# Substitutions in a nanobody against a thioredoxin family protein

Let's begin with the surface our nanobody covered: a mostly helical patch on a thioredoxin family protein from Bacteroidota, where hydrophobic side chains lay among charged and polar ones.

Here is the target: MVSAKKVIAVRGMTYTEYRQVLDELFAHHKTTGDNHSEAMLHYTKMNIARMRRLDKTIKMLPETEEAIKAVDRPLRWITLTEGWCGDAAQIIPILEKMAALNPEISHELILRDEHPDIMDQFLTNGARAIPLTIILDAETDQVLGHWGPRPAVAQHLVMAAKAEASAATVAEDRKAIMDVAKFEAQKWYTKDKGRAVQEEFVAVLQAALTHKVSY

And here is the starting nanobody: QVQLVESGGGLVQAGDSLTLSCAASGRTSSLFSMGWFRQHPGKEREFVASIYSFGSTTYYADSVKGRFTISRDDVKNMVYLQMNSLKPEDTAVYYCAARDYPGDPYDPSSYDYWGQGTQVTVSS

Computed backbone of the complex, before any changes:
Amino acid sequence: MVSAKKVIAVRGMTYTEYRQVLDELFAHHKTTGDNHSEAMLHYTKMNIARMRRLDKTIKMLPETEEAIKAVDRPLRWITLTEGWCGDAAQIIPILEKMAALNPEISHELILRDEHPDIMDQFLTNGARAIPLTIILDAETDQVLGHWGPRPAVAQHLVMAAKAEASAATVAEDRKAIMDVAKFEAQKWYTKDKGRAVQEEFVAVLQAALTHKVSY
Amino acid sequence: QVQLVESGGGLVQAGDSLTLSCAASGRTSSLFSMGWFRQHPGKEREFVASIYSFGSTTYYADSVKGRFTISRDDVKNMVYLQMNSLKPEDTAVYYCAARDYPGDPYDPSSYDYWGQGTQVTVSS
Repeated sequence: MVSAKKVIAVRGMTYTEYRQVLDELFAHHKTTGDNHSEAMLHYTKMNIARMRRLDKTIKMLPETEEAIKAVDRPLRWITLTEGWCGDAAQIIPILEKMAALNPEISHELILRDEHPDIMDQFLTNGARAIPLTIILDAETDQVLGHWGPRPAVAQHLVMAAKAEASAATVAEDRKAIMDVAKFEAQKWYTKDKGRAVQEEFVAVLQAALTHKVSY
Repeated sequence: QVQLVESGGGLVQAGDSLTLSCAASGRTSSLFSMGWFRQHPGKEREFVASIYSFGSTTYYADSVKGRFTISRDDVKNMVYLQMNSLKPEDTAVYYCAARDYPGDPYDPSSYDYWGQGTQVTVSS
């Protein structure tokens, strides 16, 4: 197999920097990206609260701790996000806590709308879906794998809603259908307590570390 | 410590454009944000623009929105202020400023490091 070397050399924010930037933007009636509408600010406010809660409450599964601590090479995880994205708010604090288990791993955040050249390399069914986490070799910046935008249960909820919305003829009905799915996904995240995020990301990480360029 | 050195000031006519540059040196990897302030004769320093150190999110004073653009070059540790459609009221000493910590991007007291300033004079 000929190596298709994708290299991502961008520098991102630490989680602390991302949270500080988002808090500061919101204090000045802004969010990330160019759209500062009341709807986007509302989502951003909810997401700040979600991330604050997760920072305090999320627990690592024993299997997660074992798998992450076993990583014996330097890795960079880069997550594409925006402050208004509800799935990102539920996922990022979990990934951050996972990365913090191993000093060989760094986790950085970049904004989707500032990096279309990176986002467009990792489309989901042709869409710029976030969050999206890229696993990189820290020494070469070579892409080893990626995961996102959502754990399977949440992704199914959203995809089922998109199918239903595509059959609706009125834009207001399509929006209502998607809004319900977003609320249901958020309820599911709270109920799941971060288990699916941890299990799925560990599986992707382990596959990325064992899947090498052909000899 | 961080040292900031401005350049690019000068005398121009109304309607002209000018680019200010700010070279940052020292422990620049710890910077949270960099920006520009200006001081009119006999007045306090006022905010012009700022940019976060790890993205392209920016703030602008209302008086310069649409005319000025702040940008940065991470490789060179440079921050730029592109000033278009200059007006006589833009005449001031322009200061580059940087801060290590979150705060209020509009407030000079949030900024830890300051350059010496560069004069911009816009004649009518």

All structures and effects on binding were computed, not measured. Numbering is sequential along each chain, with no antibody scheme.

At the start, the nanobody's CDR2 loop reached target M13, E17, V21, E24, L25, H28, K30 and E114. CDR3 met target Q20, E24 and H28, while CDR1 touched target Q20 and V21. Each mutant was made from the best design so far, which I'll call the parent.

## Y59N

Y59N, when placed in the starting nanobody, favorably shifted predicted binding. The tyrosine had rested against target L25, H28 and K30. Asparagine instead hydrogen-bonded to K30, as did the backbone of binder T58, which may have outweighed the packing lost here and elsewhere. This mutant became the parent.

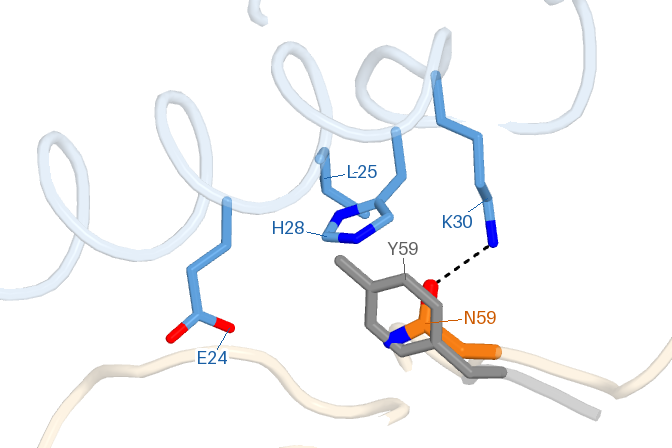
Y59N, with the old side chain gray, the new one orange, and target E24, L25, H28 and K30 blue. These views use one predicted model apiece and draw its polar contacts as dashes; some don't hold up in repeat predictions, and the text doesn't count them.

## Y52Q+T57S+P105S

So here's the deal with Y52Q+T57S+P105S: it was predicted to bind far worse. In the parent, binder Y52 had engaged target V21 and E24, binder T57 target L25 and E114, and binder P105 target H28. The mutant could not be placed reliably, and we can't single out one substitution.

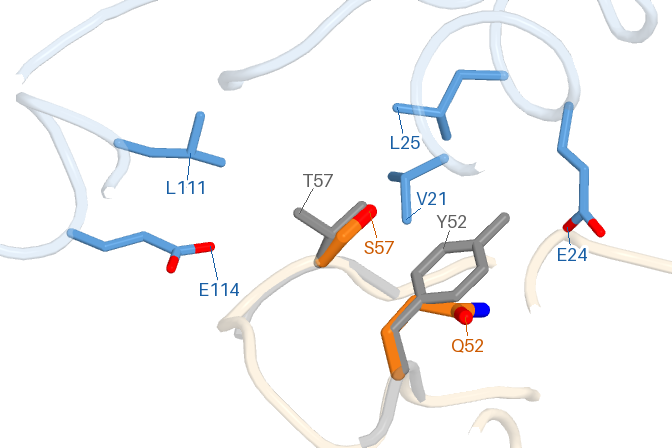
T57S and Y52Q laid onto the parent's pose, near target V21, E24, L25 and E114.

## G55D

In this binder, G55D sharply reduced predicted binding. The glycine had only grazed target E114, and the mutant had no dependable binding geometry. Repulsion between neighboring carboxylates is a plausible reason.

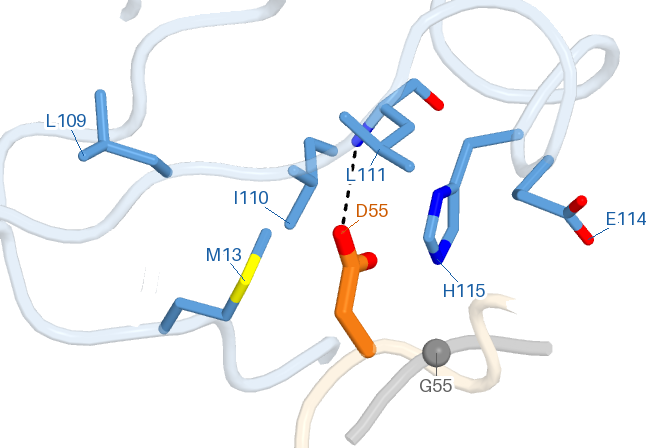
G55D with target M13, L111 and E114.

## S56H+T57N+P102K

Placed in the parent, S56H+T57N+P102K shifted modelled binding unfavorably. The histidine still engaged target E114. The asparagine stayed on target L25 but traded hydrogen bonds with E114 for the backbone of target T31 and G33. The lysine lost proline's packing against target Q20.

Elsewhere, binder F32 and Y101 gained packing, but binder G103 and D104 lost their hydrogen bonds to target E24 and H28. Perhaps that loosening of CDR3 was the cost.

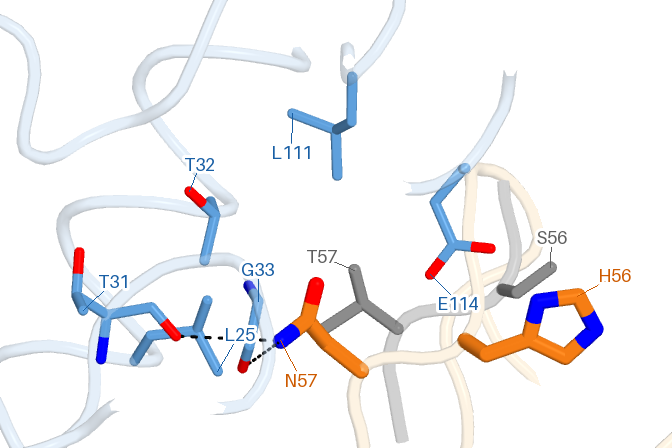
T57N and S56H with target L25, T31, G33 and E114.

## Y52R

Here's the deal with Y52R: computed binding was far worse. Tyrosine had lain against target V21 and hydrogen-bonded to E24. You might expect arginine to suit a glutamate, but no trustworthy complex emerged, suggesting that opposite charge could not replace the tyrosine's fit.

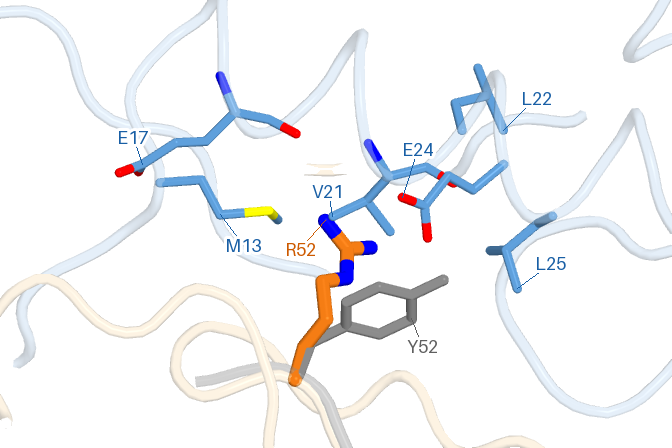
Y52R laid onto the parent's pose, near target V21, E24 and L25.

## F54R+S56K+T57Y

In this nanobody, F54R+S56K+T57Y greatly reduced expected binding. The phenylalanine had covered target M13, E17 and V21, and both the serine and the threonine had bonded to target E114. The mutant's position was uncertain, so we can't tell whether bulk, charge or lost packing mattered most.

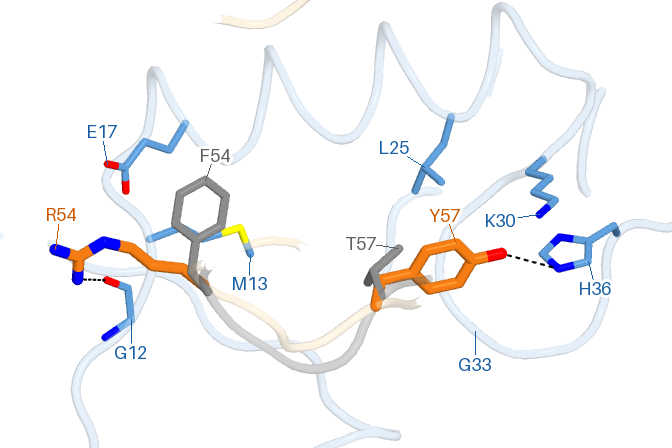
T57Y and F54R with target M13, E17, L25 and K30.

## D104T

D104T, introduced into the parent, shifted predicted binding very unfavorably. The aspartate had hydrogen-bonded to target H28, and the mutant found no convincing placement. Neutral, branched threonine may have been unable to replace that bond or support the loop's shape.

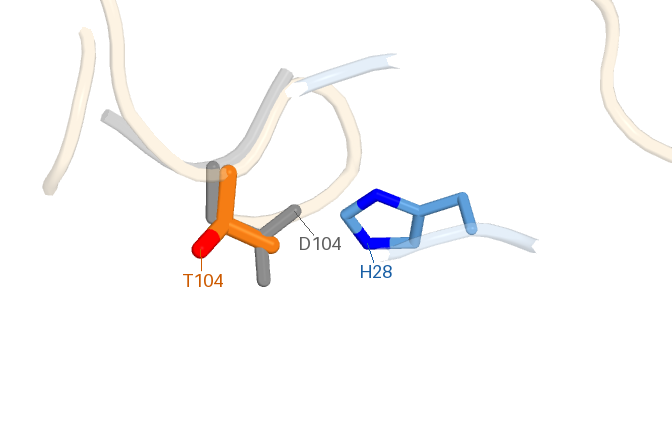
D104T laid onto the parent's pose, beside target H28.

## P105N

The story with P105N was that it bound worse in the prediction. Proline had sat against target H28, whereas asparagine hydrogen-bonded to target E24. The new bond apparently did not repay the loss of proline's packing or rigidity.

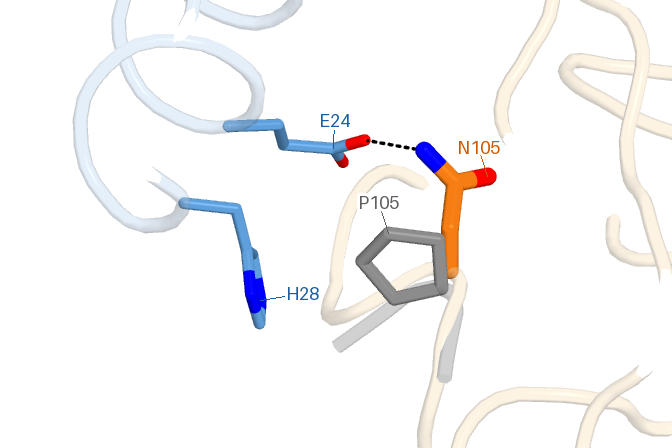
P105N with target E24 and H28.

## T57I

In this binder, T57I boosted predicted binding. Threonine had touched target L25 and hydrogen-bonded to E114. Isoleucine gave up those bonds and nestled against target V21, L25 and L111, while binder F32 regained target V21. A hydrocarbon side chain probably suited this greasy patch better. The mutant, carrying Y59N+T57I, became the parent.

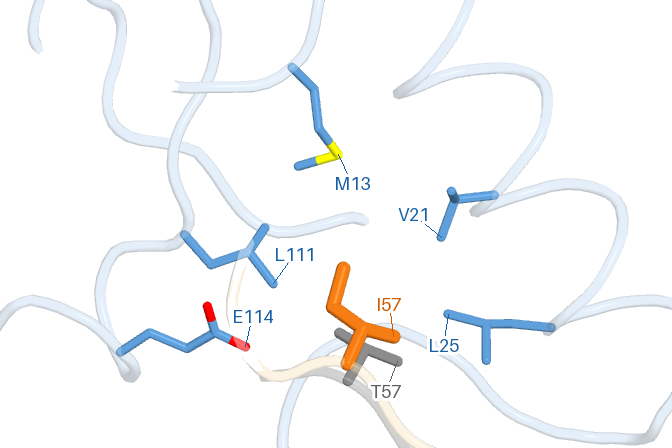
T57I with target V21, L25, L111 and E114.

## Y52F

Y52F, placed in that parent, moved computed binding strongly in the unfavorable direction. The ring still lay against target V21 and E24, but the hydrogen bond to E24 vanished and the nanobody shifted on the target. Only a hydroxyl had been removed, so its bond likely helped anchor the interface.

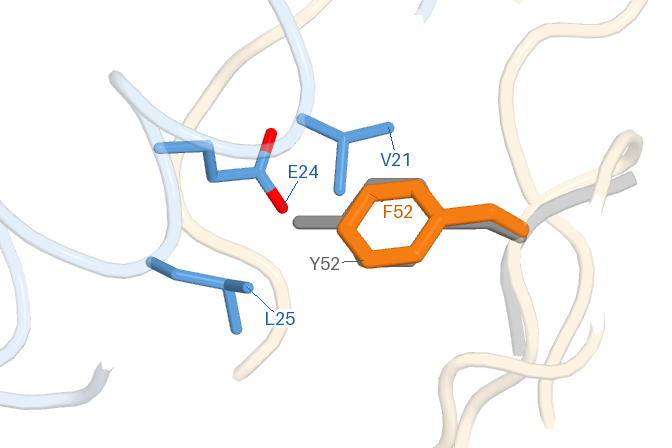
Y52F with target V21, E24 and L25.

## G55T+N59Y+Y101K

So here's the deal with G55T+N59Y+Y101K: it was predicted to bind better. Where glycine had merely brushed target E114, threonine packed against target M13 and L111. The restored tyrosine exchanged a hydrogen bond to target K30 for packing against H28 and K30. Binder position 101 made no stable contact before or after.

Binder Y52 also regained target L25, while binder F54 and I57 lost target V21. The threonine's packing is a tempting explanation, but no mutant isolated it. All three substitutions went into the new parent.

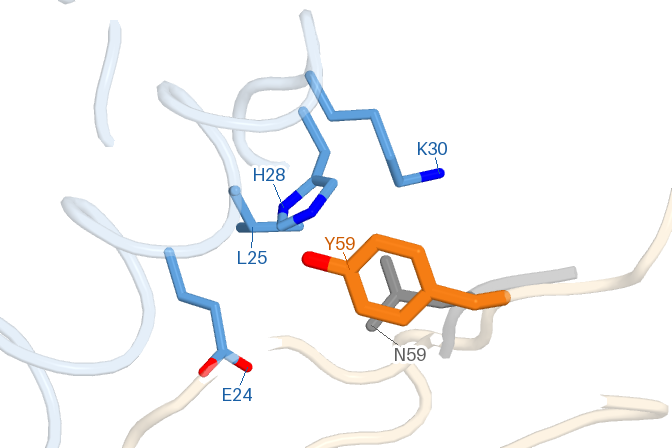
N59Y with target E24, L25, H28 and K30.

## F54Q

In this binder, F54Q did not appreciably alter modelled binding. Phenylalanine had contacted target M13 and E17, and glutamine kept only M13. The aromatic ring therefore seemed dispensable here, though the parent was retained.

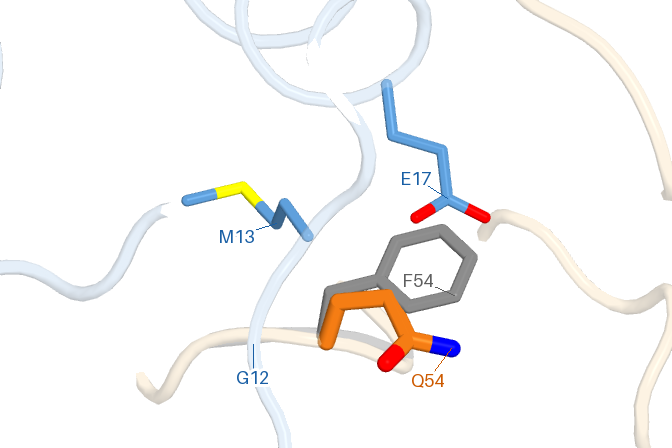
F54Q with target G12, M13 and E17.

## G103S

G103S, when placed in the parent, unfavorably shifted expected binding. The backbone hydrogen bond to target E24 survived, and binder F54 even regained target V21, so the contacts did not explain the decline.

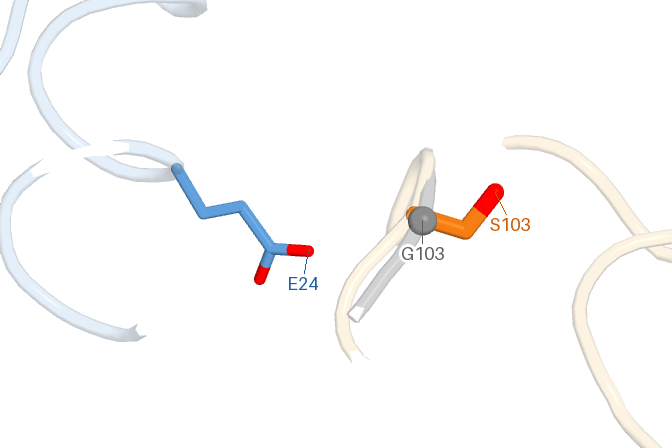
G103S beside target E24.

## G103N

As for G103N, it was predicted to bind worse than the parent. Again the backbone bond to target E24 remained, leaving no explanation in the contacts. Together, these two mutants suggested that the loop preferred a backbone shape most accessible to glycine.

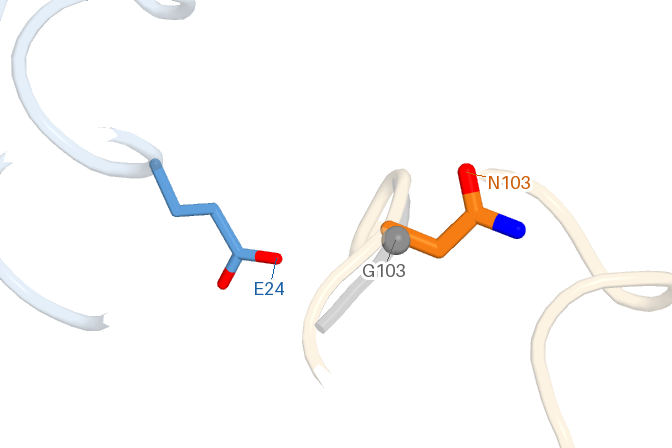
G103N beside target E24.

## R99L

In this nanobody, R99L cut predicted binding severely. Arginine had formed a salt bridge with target E24, while leucine made no lasting contact. Binder Y52 also lost its hydrogen bond to target E24 and its packing against E24 and L25. New contacts from binder F32, F54 and S56 did not compensate. The arginine may have both balanced the glutamate's charge and positioned it for the tyrosine.

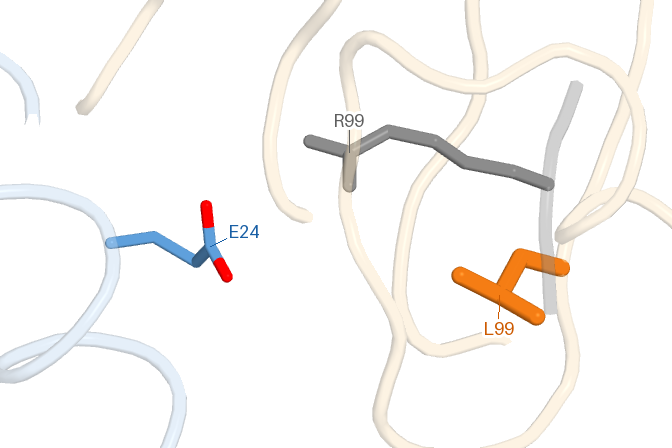
R99L beside target E24.

## T58V

T58V, put into the parent, left computed binding about where it was. Both residues only skimmed target K30, so the hydroxyl presumably contributed little. The parent was kept.

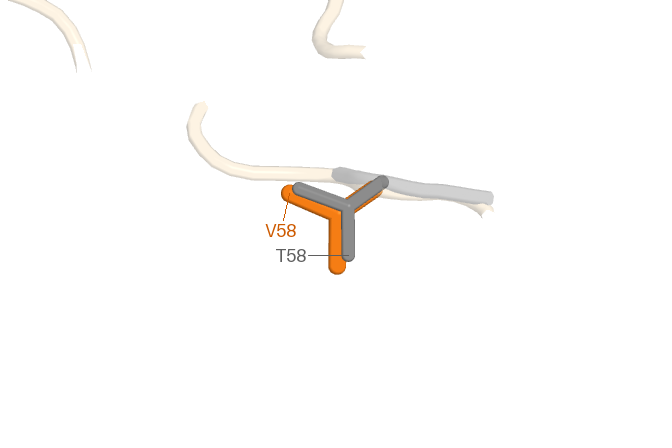
T58V, with no target residue near enough to be drawn.

## What this target wants from a binder

The best design carried G55T+T57I+Y101K, with position 59 back at tyrosine. It gave a confidently modelled interface and was predicted to bind far better than the start.

Here is its sequence: QVQLVESGGGLVQAGDSLTLSCAASGRTSSLFSMGWFRQHPGKEREFVASIYSFTSITYYADSVKGRFTISRDDVKNMVYLQMNSLKPEDTAVYYCAARDKPGDPYDPSSYDYWGQGTQVTVSS

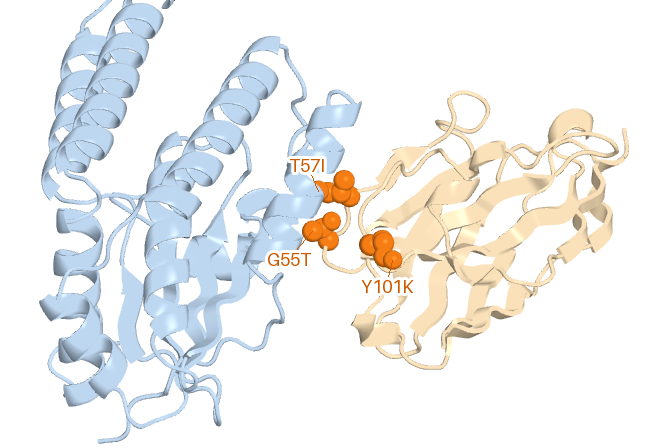
The final complex, with the target pale blue, the binder pale orange, and the side chains of G55T+T57I+Y101K as orange spheres.

So what should you take home? The predictions favored surrounding target E24 with well-matched partners from the binder: R99 for a salt bridge, Y52 for its hydroxyl, and G103 for a backbone hydrogen bond. Against target H28, they favored binder D104 for hydrogen bonding and P105 for packing.

On the hydrophobic patch around target M13, L25 and L111, they favored isoleucine at binder position 57 and, less certainly, threonine at 55. There was more freedom at binder 54 and 58, and both asparagine and tyrosine at 59 appeared in improved designs.

They argued against replacing the partners of target E24, swapping binder D104 or P105, or putting an acid at binder 55 near target E114. Finally, don't assume a glutamate will welcome any nearby positive charge: the mutants that brought arginine or lysine into CDR2 were predicted to bind far worse.